Interviewer: The target is a DUF1858 domain-containing protein from Porphyromonas: MTDTTPLLITPETKVGTMLDRYPELIDTLVSLSDRYRNLTNPILRKSVAPRTPLKLAAQMGGVDLALLVNTLRQAVGQPLLDLPK

The starting nanobody, numbered sequentially like the target, is: EVQLVESGGGLVKPGGSLRLSCAASGFTVSDALLAWFRQAPGKEREFVSAIFTNGSIYYADSVKGRFTISRDNAKNSLYLQMNSLRAEDTAVYYCAAYTAVRLGGRYPPKFVWGQGTLVTVSS

This is the structural model for those sequences.
């Protein structure tokens, strides 16, 4: 176990922080939008992802924010949030 | 093996209606996030609608008020009722399922897709 502290996934969660804790979620992101393949680039992963909250990532990927956040929460076993429809 | 099979696509005039169906196998639909996406020629795949395991429903702004997503747990199926169709709704429509609940499980952390069904809206 490299980290026992759960990271709460919300619209404000930074993509870099999330992927550092849950690296498998890159597959989830790419399956939602091909635009997220850019996060497999180590330079973008290190420079852009730490500054990018999920609400901005949704806009950048062309993905509904509620779909993005709640898919990621389901993947890590967190209860779904009531986000604006 | 997880499989999704779409049906119900076809040619329809603007203002018309179609109902798409998606038969699921290899998993129980009530245990999955279910979604419809679409891809028009020369464009990126775009989100249409989703229904989560807790029953929450989401629509893309472009289809709100015209499209209705539903699931039938007894038939293990997902549906998309499309009303007031427009030329810009012309696309291949894909059924999708996301079954991962916790990382490290036996389900991959990505959407599984059907082969698609073509909807053509032509005046």
């Amino acid at each position: 176990m490299t980290d026992t502290t759960p990271l709460l996934i919300t619209p404000e969660t930074k993509v870099g922080t999330m992927l550092d804790r849950y690296p498998e979620l890159i597959d989830t992101l790419v399956s939602l939008s091909d635009r997220y393949r850019n996060l497999t680039n180590p330079i973008l992963r290190k420079s852009v992802a730490p500054r990018t909250p999920l609400k901005l990532a949704a806009q950048m990927g062309g993905v509904d924010l509620a779909l993005l956040v709640n898919t990621l929460r389901q993947a890590v076993g967190q209860p779904l949030l009531d986000l604006p429809k | 093996e997880v499989q999704l099979v779409e049906s119900g696509g076809g040619l329809v005039k603007p203002g018309g209606s179609l109902r798409l169906s998606c038969a699921a196998s290899g998993f129980t639909v009530s245990d999955a996030l279910l979604a419809w996406f679409r891809q028009a020629p020369g464009k990126e795949r775009e989100f249409v609608s989703a229904i989560f395991t807790n029953g929450s429903i989401y629509y893309a702004d472009s289809v709100k008020g015209r499209f209705t997503i539903s699931r039938d747990n007894a038939k293990n199926s997902l549906y998309l009722q499309m009303n007031s169709l427009r030329a810009e709704d012309t696309a291949v429509y894909y059924c999708a399922a996301y079954t991962a609940v916790r990382l490290g499980g036996r389900y991959p952390p990505k959407f599984v897709w059907g082969q698609g069904t073509l909807v053509t809206v032509s005046s």

Designer: All structures and binding outcomes here are computed predictions, not measurements.

Interviewer: What is the predicted consequence of the binder substitutions Tyr58Phe, Ala100Leu and Lys110Thr?

Designer: Decline, and a large one. Tyr58 in CDR2 rests against target Ala66 and Lys85. In CDR3, Ala100's backbone hydrogen-bonds to target Gln74, and Lys110 lies against target Asp27. The variant has no reliable pose, and the blame cannot be divided.

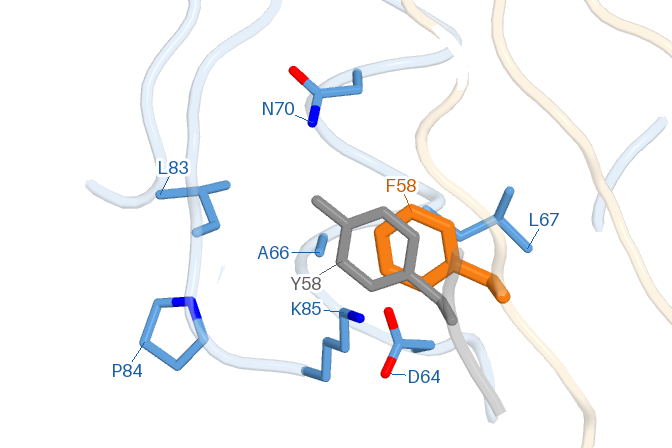
Tyr58Phe near target Ala66 and Lys85, with the old side chain gray, the new one orange and target residues blue. Dashes in these pictures mark polar contacts in a single prediction; only those that persist from model to model count as bonds in the text.

Interviewer: Suppose Tyr58Asp alone were present. Would this be a poorer binder?

Designer: Yes, a far poorer one by prediction, with no dependable pose. Aspartate removes the ring that meets target Ala66 and Lys85, and its negative charge may be unwelcome near target Asp64.

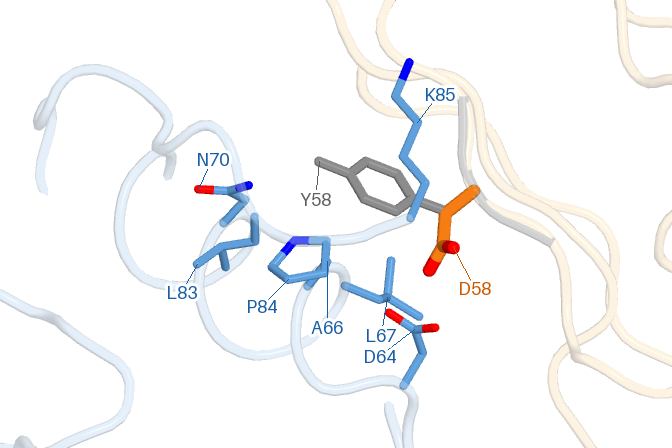
Tyr58Asp laid onto the baseline pose, near target Asp64, Ala66 and Lys85.

Interviewer: Summarise the expected consequence of Leu33Phe.

Designer: Greatly reduced binding. Leu33 in CDR1 sits against target Leu67 and Thr71. Phenylalanine is also hydrophobic, yet the variant cannot be placed with confidence. The larger, rigid ring may not fit.

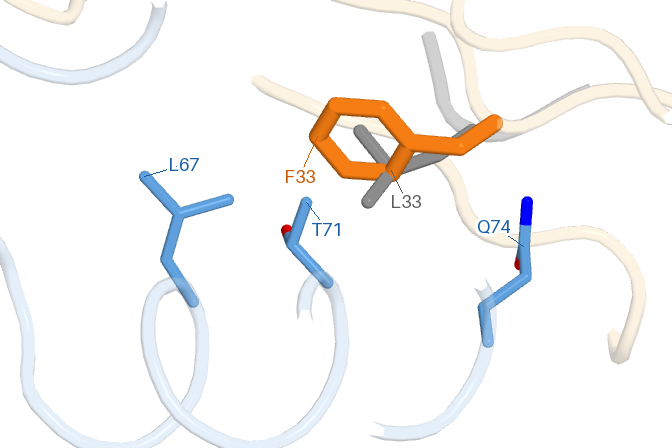
Leu33Phe near target Leu67, Thr71 and Gln74.

Interviewer: Is the computed effect of Ser56Tyr with Phe111Gly positive, negative or null?

Designer: Strongly negative, leaving the pose uncertain. Ser56 in CDR2 has no lasting contact, whereas Phe111 in CDR3 covers target Ser31, Leu32 and Thr71. Losing that ring is the likelier cause, though neither substitution is isolated.

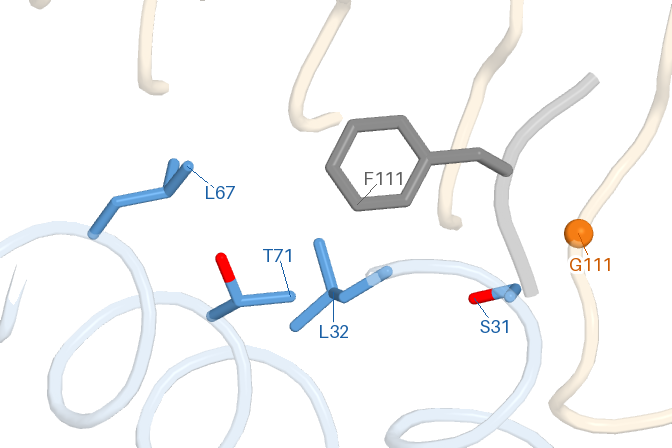
Phe111Gly near target Ser31, Leu32 and Thr71.

Interviewer: Is it true that Tyr98Ala with Arg102Tyr would leave binding unaffected?

Designer: No, predicted binding drops sharply. In CDR3, Tyr98 hydrogen-bonds to target Thr28 and leans on Thr71 and Ala75, while binder Arg102 bonds to target Ala75 backbone to backbone. No reliable pose remains. Alanine may leave a gap, but either substitution could contribute.

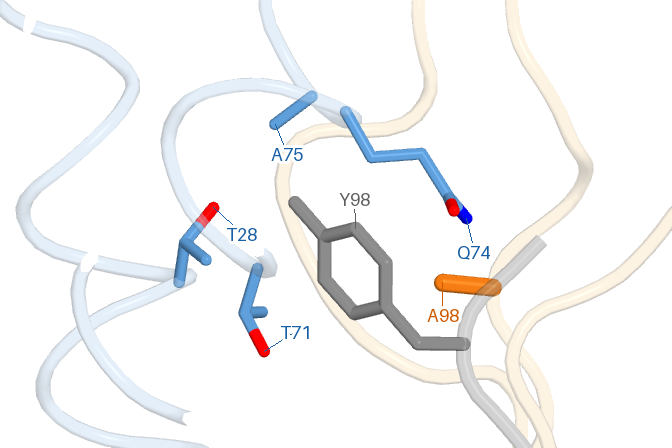
Tyr98Ala near target Thr28, Thr71 and Ala75.

Interviewer: Predict the direction in which Tyr58His with Ala100Leu shifts affinity.

Designer: Downward; affinity likely drops a long way. Histidine is smaller and more polar than tyrosine, and may cover target Ala66 and Lys85 less well. With no trustworthy pose, I cannot separate that from leucine's added bulk near target Gln74.

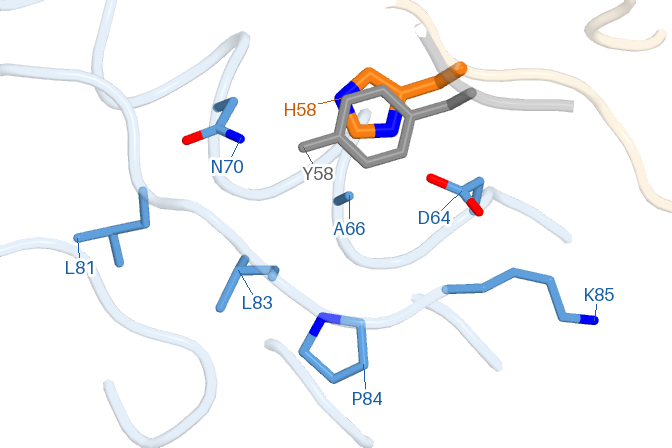
Tyr58His near target Asp64, Ala66 and Lys85.

Interviewer: Briefly describe the predicted consequence of Tyr98Trp.

Designer: Steep decline, with no settled pose. Tryptophan lacks the hydroxyl available to bond with target Thr28, and it needs more room beside target Thr71 and Ala75. Being aromatic is apparently not enough here.

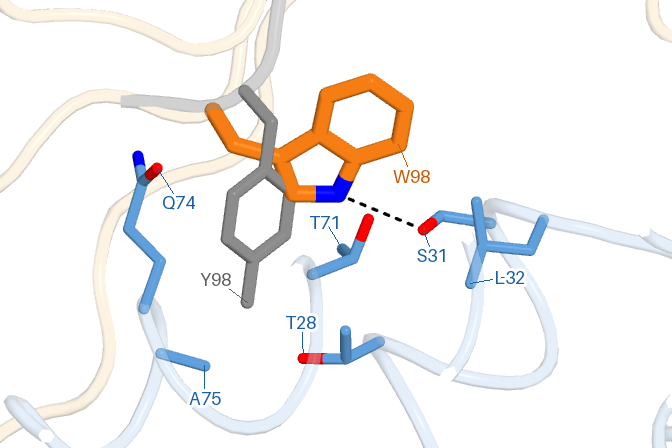
Tyr98Trp near target Thr28, Thr71 and Ala75.

Interviewer: Suppose Ala32His were present. Would the nanobody become a poorer binder?

Designer: No, it is predicted to be better, and becomes the baseline. Neither residue at this CDR1 position touches the target consistently. Binder Gly104 gains a backbone hydrogen bond to target Glu24, while binder Tyr98 and Ala100 lose theirs to target Gln74, and Val101 loses its bond to target Gly77. CDR3 may be adjusting indirectly, but the contacts do not explain the gain.

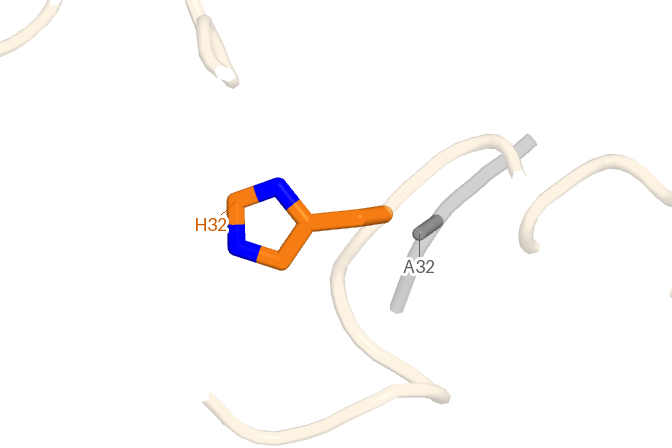
Ala32His, with no target residue close enough to draw.

Interviewer: Summarise the modelled consequence of Tyr98Leu, Thr99Pro and Tyr107Arg.

Designer: Enhanced binding, so all three CDR3 substitutions join the baseline. Tyr107 has no steady contact, but Arg107 forms a salt bridge with target Glu24. Leu98 trades the tyrosine's contacts for a backbone hydrogen bond to target Gln74, which Pro99 grazes. The pose shifts, bringing framework Phe37 against target Ser31 and Leu32 and breaking the salt bridge from framework Glu44 to target Arg35. The new charge pair plausibly helps, though no substitution earns the credit alone.

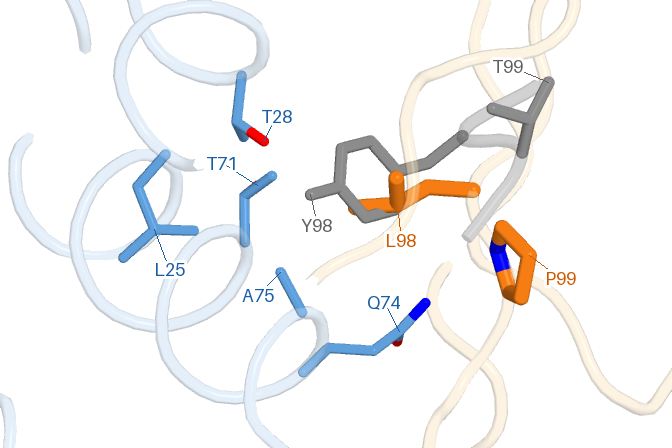
Tyr98Leu and Thr99Pro near target Thr28, Gln74 and Ala75.

Interviewer: Is the effect of Leu33Lys with Gly105Asn positive, negative or null?

Designer: Very negative in the prediction. Lys33 still meets target Thr71, and position 105 in CDR3 has no steady contact either way. Elsewhere, binder Ala100 and Pro108 lose packing against target Gln74 and Ala75, respectively. A charge may be costly where leucine offers a nonpolar surface.

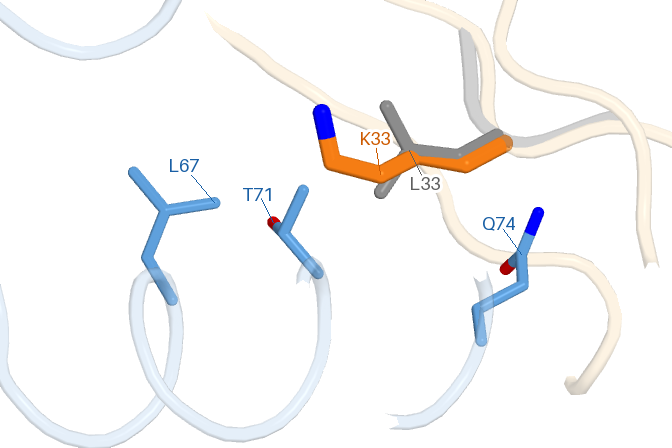
Leu33Lys near target Leu67, Thr71 and Gln74.

Interviewer: Is it true that Leu103Gly with Gly105Ser would leave binding unaffected?

Designer: Yes, predicted binding is essentially unaffected, and the baseline stays. In the shifted pose, Leu103 in CDR3 only brushes target Val76, Gly77 and Gln78, so its side chain probably matters little. Ser105 adds a backbone hydrogen bond with target Val76, without evident net benefit.

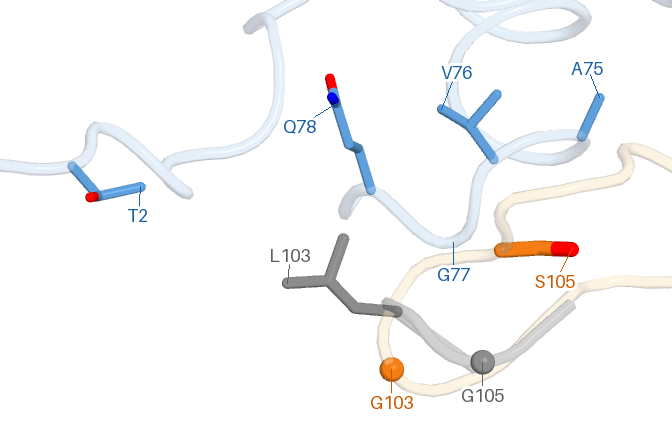
Leu103Gly and Gly105Ser near target Val76, Gly77 and Gln78.

Interviewer: Predict which way Leu33Asp, Gly105Met and Pro108Lys shift affinity.

Designer: Downward; it likely falls steeply. Pro108 in CDR3 nestles among target Tyr22, Glu24, Leu25, Ala75 and Val76, while binder Leu33 meets target Thr71. Putting charges at both nonpolar positions could spoil that packing, but the variant's pose is too uncertain to tell.

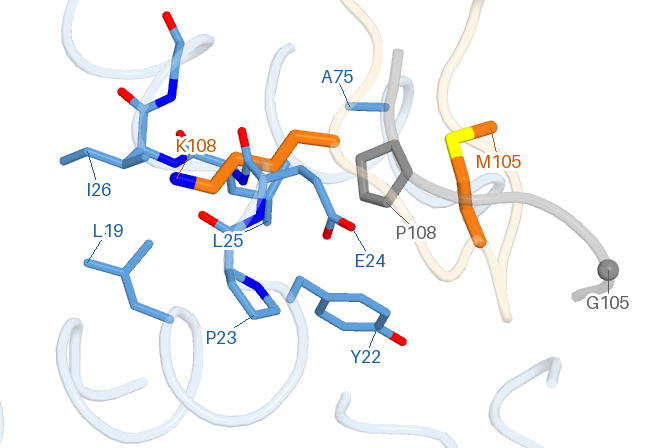
Pro108Lys and Gly105Met laid onto the baseline pose, near target Tyr22, Glu24 and Leu25.

Interviewer: Give a verdict on the predicted consequence of Pro108Leu.

Designer: Decline. Leucine keeps most of proline's neighbours but loses target Ala75, and binder Glu44 regains its salt bridge with target Arg35. I infer that proline's compact ring, or its restraint on the loop, offers something hydrophobicity alone does not.

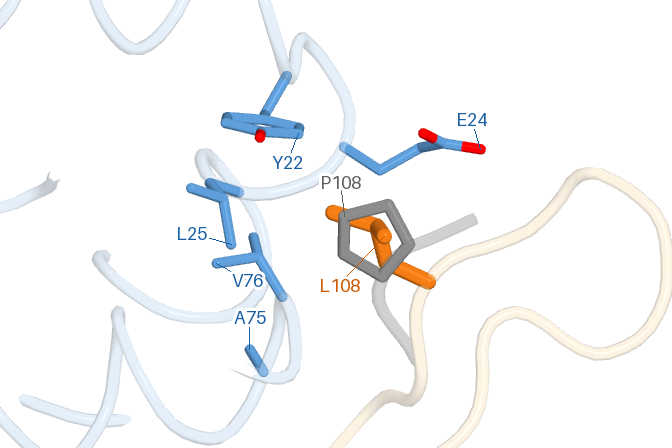
Pro108Leu near target Tyr22, Leu25 and Ala75.

Interviewer: Suppose Tyr58Asn and Pro109Tyr were present. Would binding be poorer?

Designer: Yes, it is expected to be. Tyr58 now spans target Asp64, Ala66, Leu67 and Lys85, whereas Asn58 offers just a hydrogen bond to that aspartate. In CDR3, Tyr109 keeps proline's contact with target Ala75, adding packing against target Glu24 and Leu25 and backbone bonds to Thr28. The lost ring at 58 may outweigh these gains.

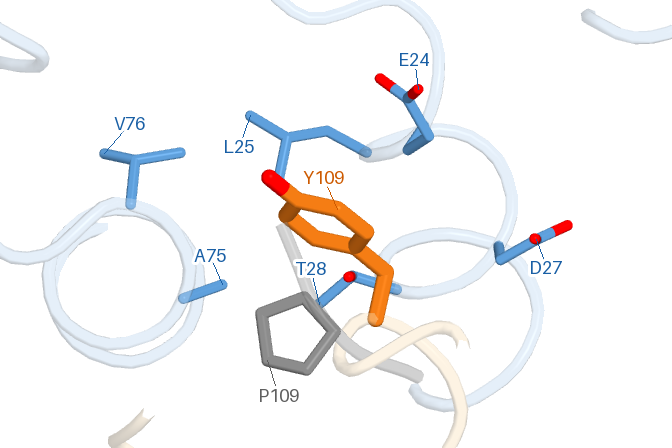
Pro109Tyr near target Glu24, Leu25 and Thr28.

Interviewer: Summarise the computed consequence of Arg107Ser with Lys110Thr.

Designer: Much reduced binding. Two salt bridges disappear, from Arg107 to target Glu24 and from Lys110 to target Asp27. Ser107 makes no lasting contact, and Thr110 touches the aspartate without pairing its charge. This acidic patch seems to want a positive partner.

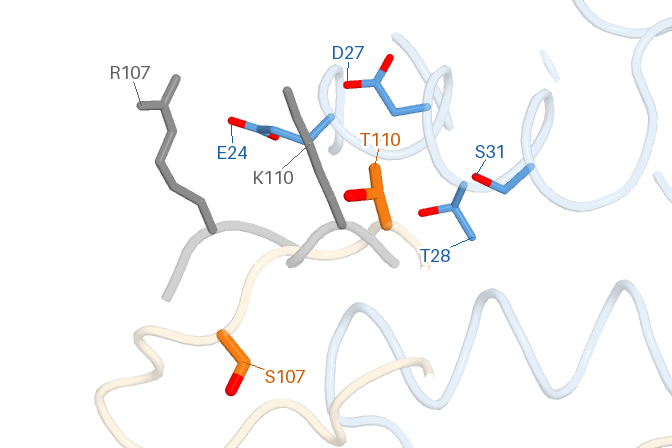
Lys110Thr and Arg107Ser near target Glu24 and Asp27.

Interviewer: Is the predicted effect of Phe52Tyr with Pro108Asn positive, negative or null?

Designer: Strongly negative. Tyr52 in CDR2 keeps phenylalanine's packing against target Leu67, Asn70, Thr71 and Leu80, and adds hydrogen bonds to target Leu67 and Thr71. Asn108, however, loses the whole patch that proline occupies. That looks like the main cost, although the tyrosine is not assessed alone.

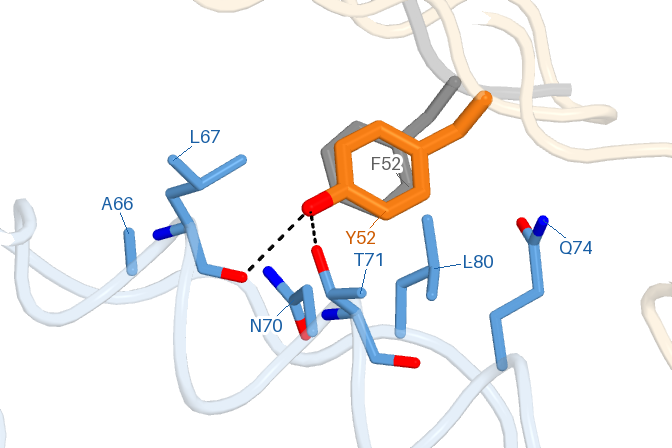
Phe52Tyr near target Leu67, Asn70, Thr71 and Leu80.

Interviewer: Is it true that Arg107Ser, Pro109Tyr and Lys110Thr would leave binding unaffected?

Designer: No, modelled binding drops heavily. Tyr109 again adds packing and backbone bonds around target Leu25 and Thr28, but the salt bridges to target Glu24 and Asp27 are gone. The extra contact apparently cannot replace the paired charges.

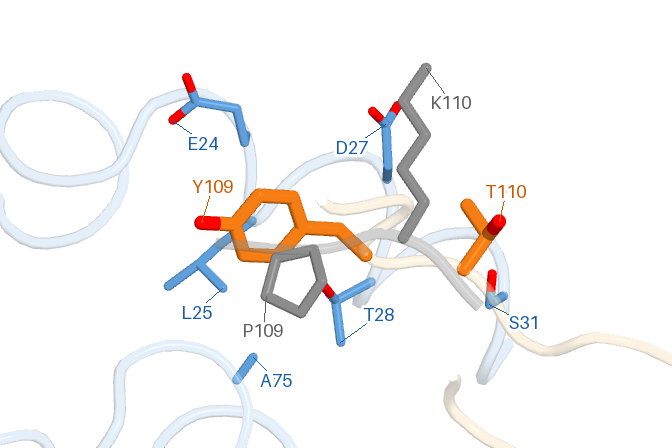
Pro109Tyr and Lys110Thr near target Glu24, Asp27 and Thr28.

Interviewer: Predict the direction in which Val101Gly with Leu103Gly shifts affinity.

Designer: Upward; affinity likely rises, and both enter the baseline. The old CDR3 residues only skim the target around Val76 and Gly77. Gly101 now bonds backbone to backbone with target Gln74, which binder Leu33 and Leu98 also settle against, while Gly103 hardly makes contact. Glycine's flexibility may let the loop sit closer. Leu103Gly is neutral alongside Gly105Ser, which hints at position 101 without isolating it.

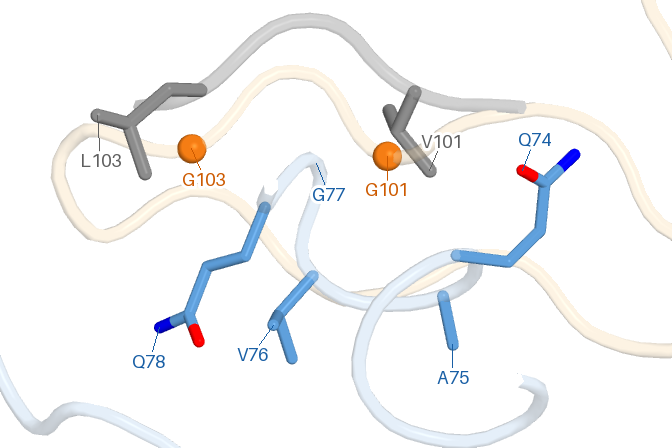
Val101Gly and Leu103Gly near target Gln74, Val76 and Gly77.

Interviewer: What is the predicted consequence of Asp31Arg with Lys110Thr?

Designer: None, or nearly so, and the baseline stays. Binder position 31 in CDR1 grazes target Gln74 with either residue. Thr110 gives up the salt bridge to target Asp27, so that bridge may be dispensable while Arg107 remains, unless Arg31 compensates.

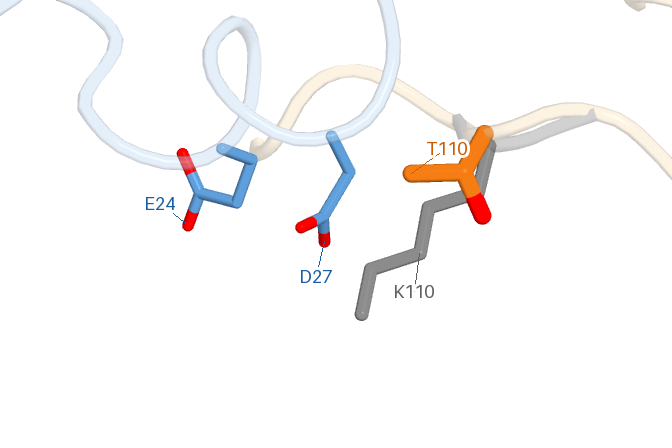
Lys110Thr near target Glu24 and Asp27.

Interviewer: Which design is best overall?

Designer: The one carrying Ala32His, Tyr98Leu, Thr99Pro, Val101Gly, Leu103Gly and Tyr107Arg. It is predicted to bind far better than the start, with a confidently modelled interface: EVQLVESGGGLVKPGGSLRLSCAASGFTVSDHLLAWFRQAPGKEREFVSAIFTNGSIYYADSVKGRFTISRDNAKNSLYLQMNSLRAEDTAVYYCAALPAGRGGGRRPPKFVWGQGTLVTVSS

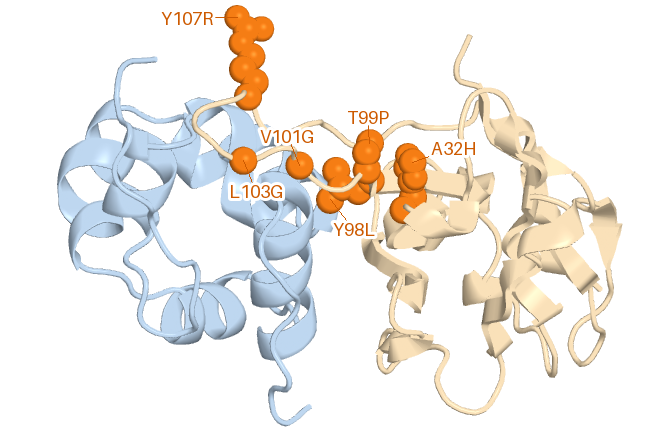
The final complex, target pale blue and binder pale orange, with side chains that differ from the start as orange spheres.

Interviewer: What does this target want from a binder?

Designer: The predictions favor closely fitted nonpolar side chains along its helices. Binder Leu33, Phe47, Phe52 and Tyr58 cover the stretch around target Leu67 and Thr71, while binder Phe37, Phe111 and Trp113 gather at target Ser31. In CDR3, they favor proline at 108 between target Leu25 and Ala75, and positive charge facing target Glu24 and Asp27, with Arg107 seemingly more important than Lys110. Binder Leu98 and Gly101 bring their backbones to target Gln74.

They disfavor bulk or charge at binder position 33, replacing Tyr58 or Pro108, stripping Phe111's ring, and removing both positive charges at 107 and 110, though several of these lessons rest on combined substitutions.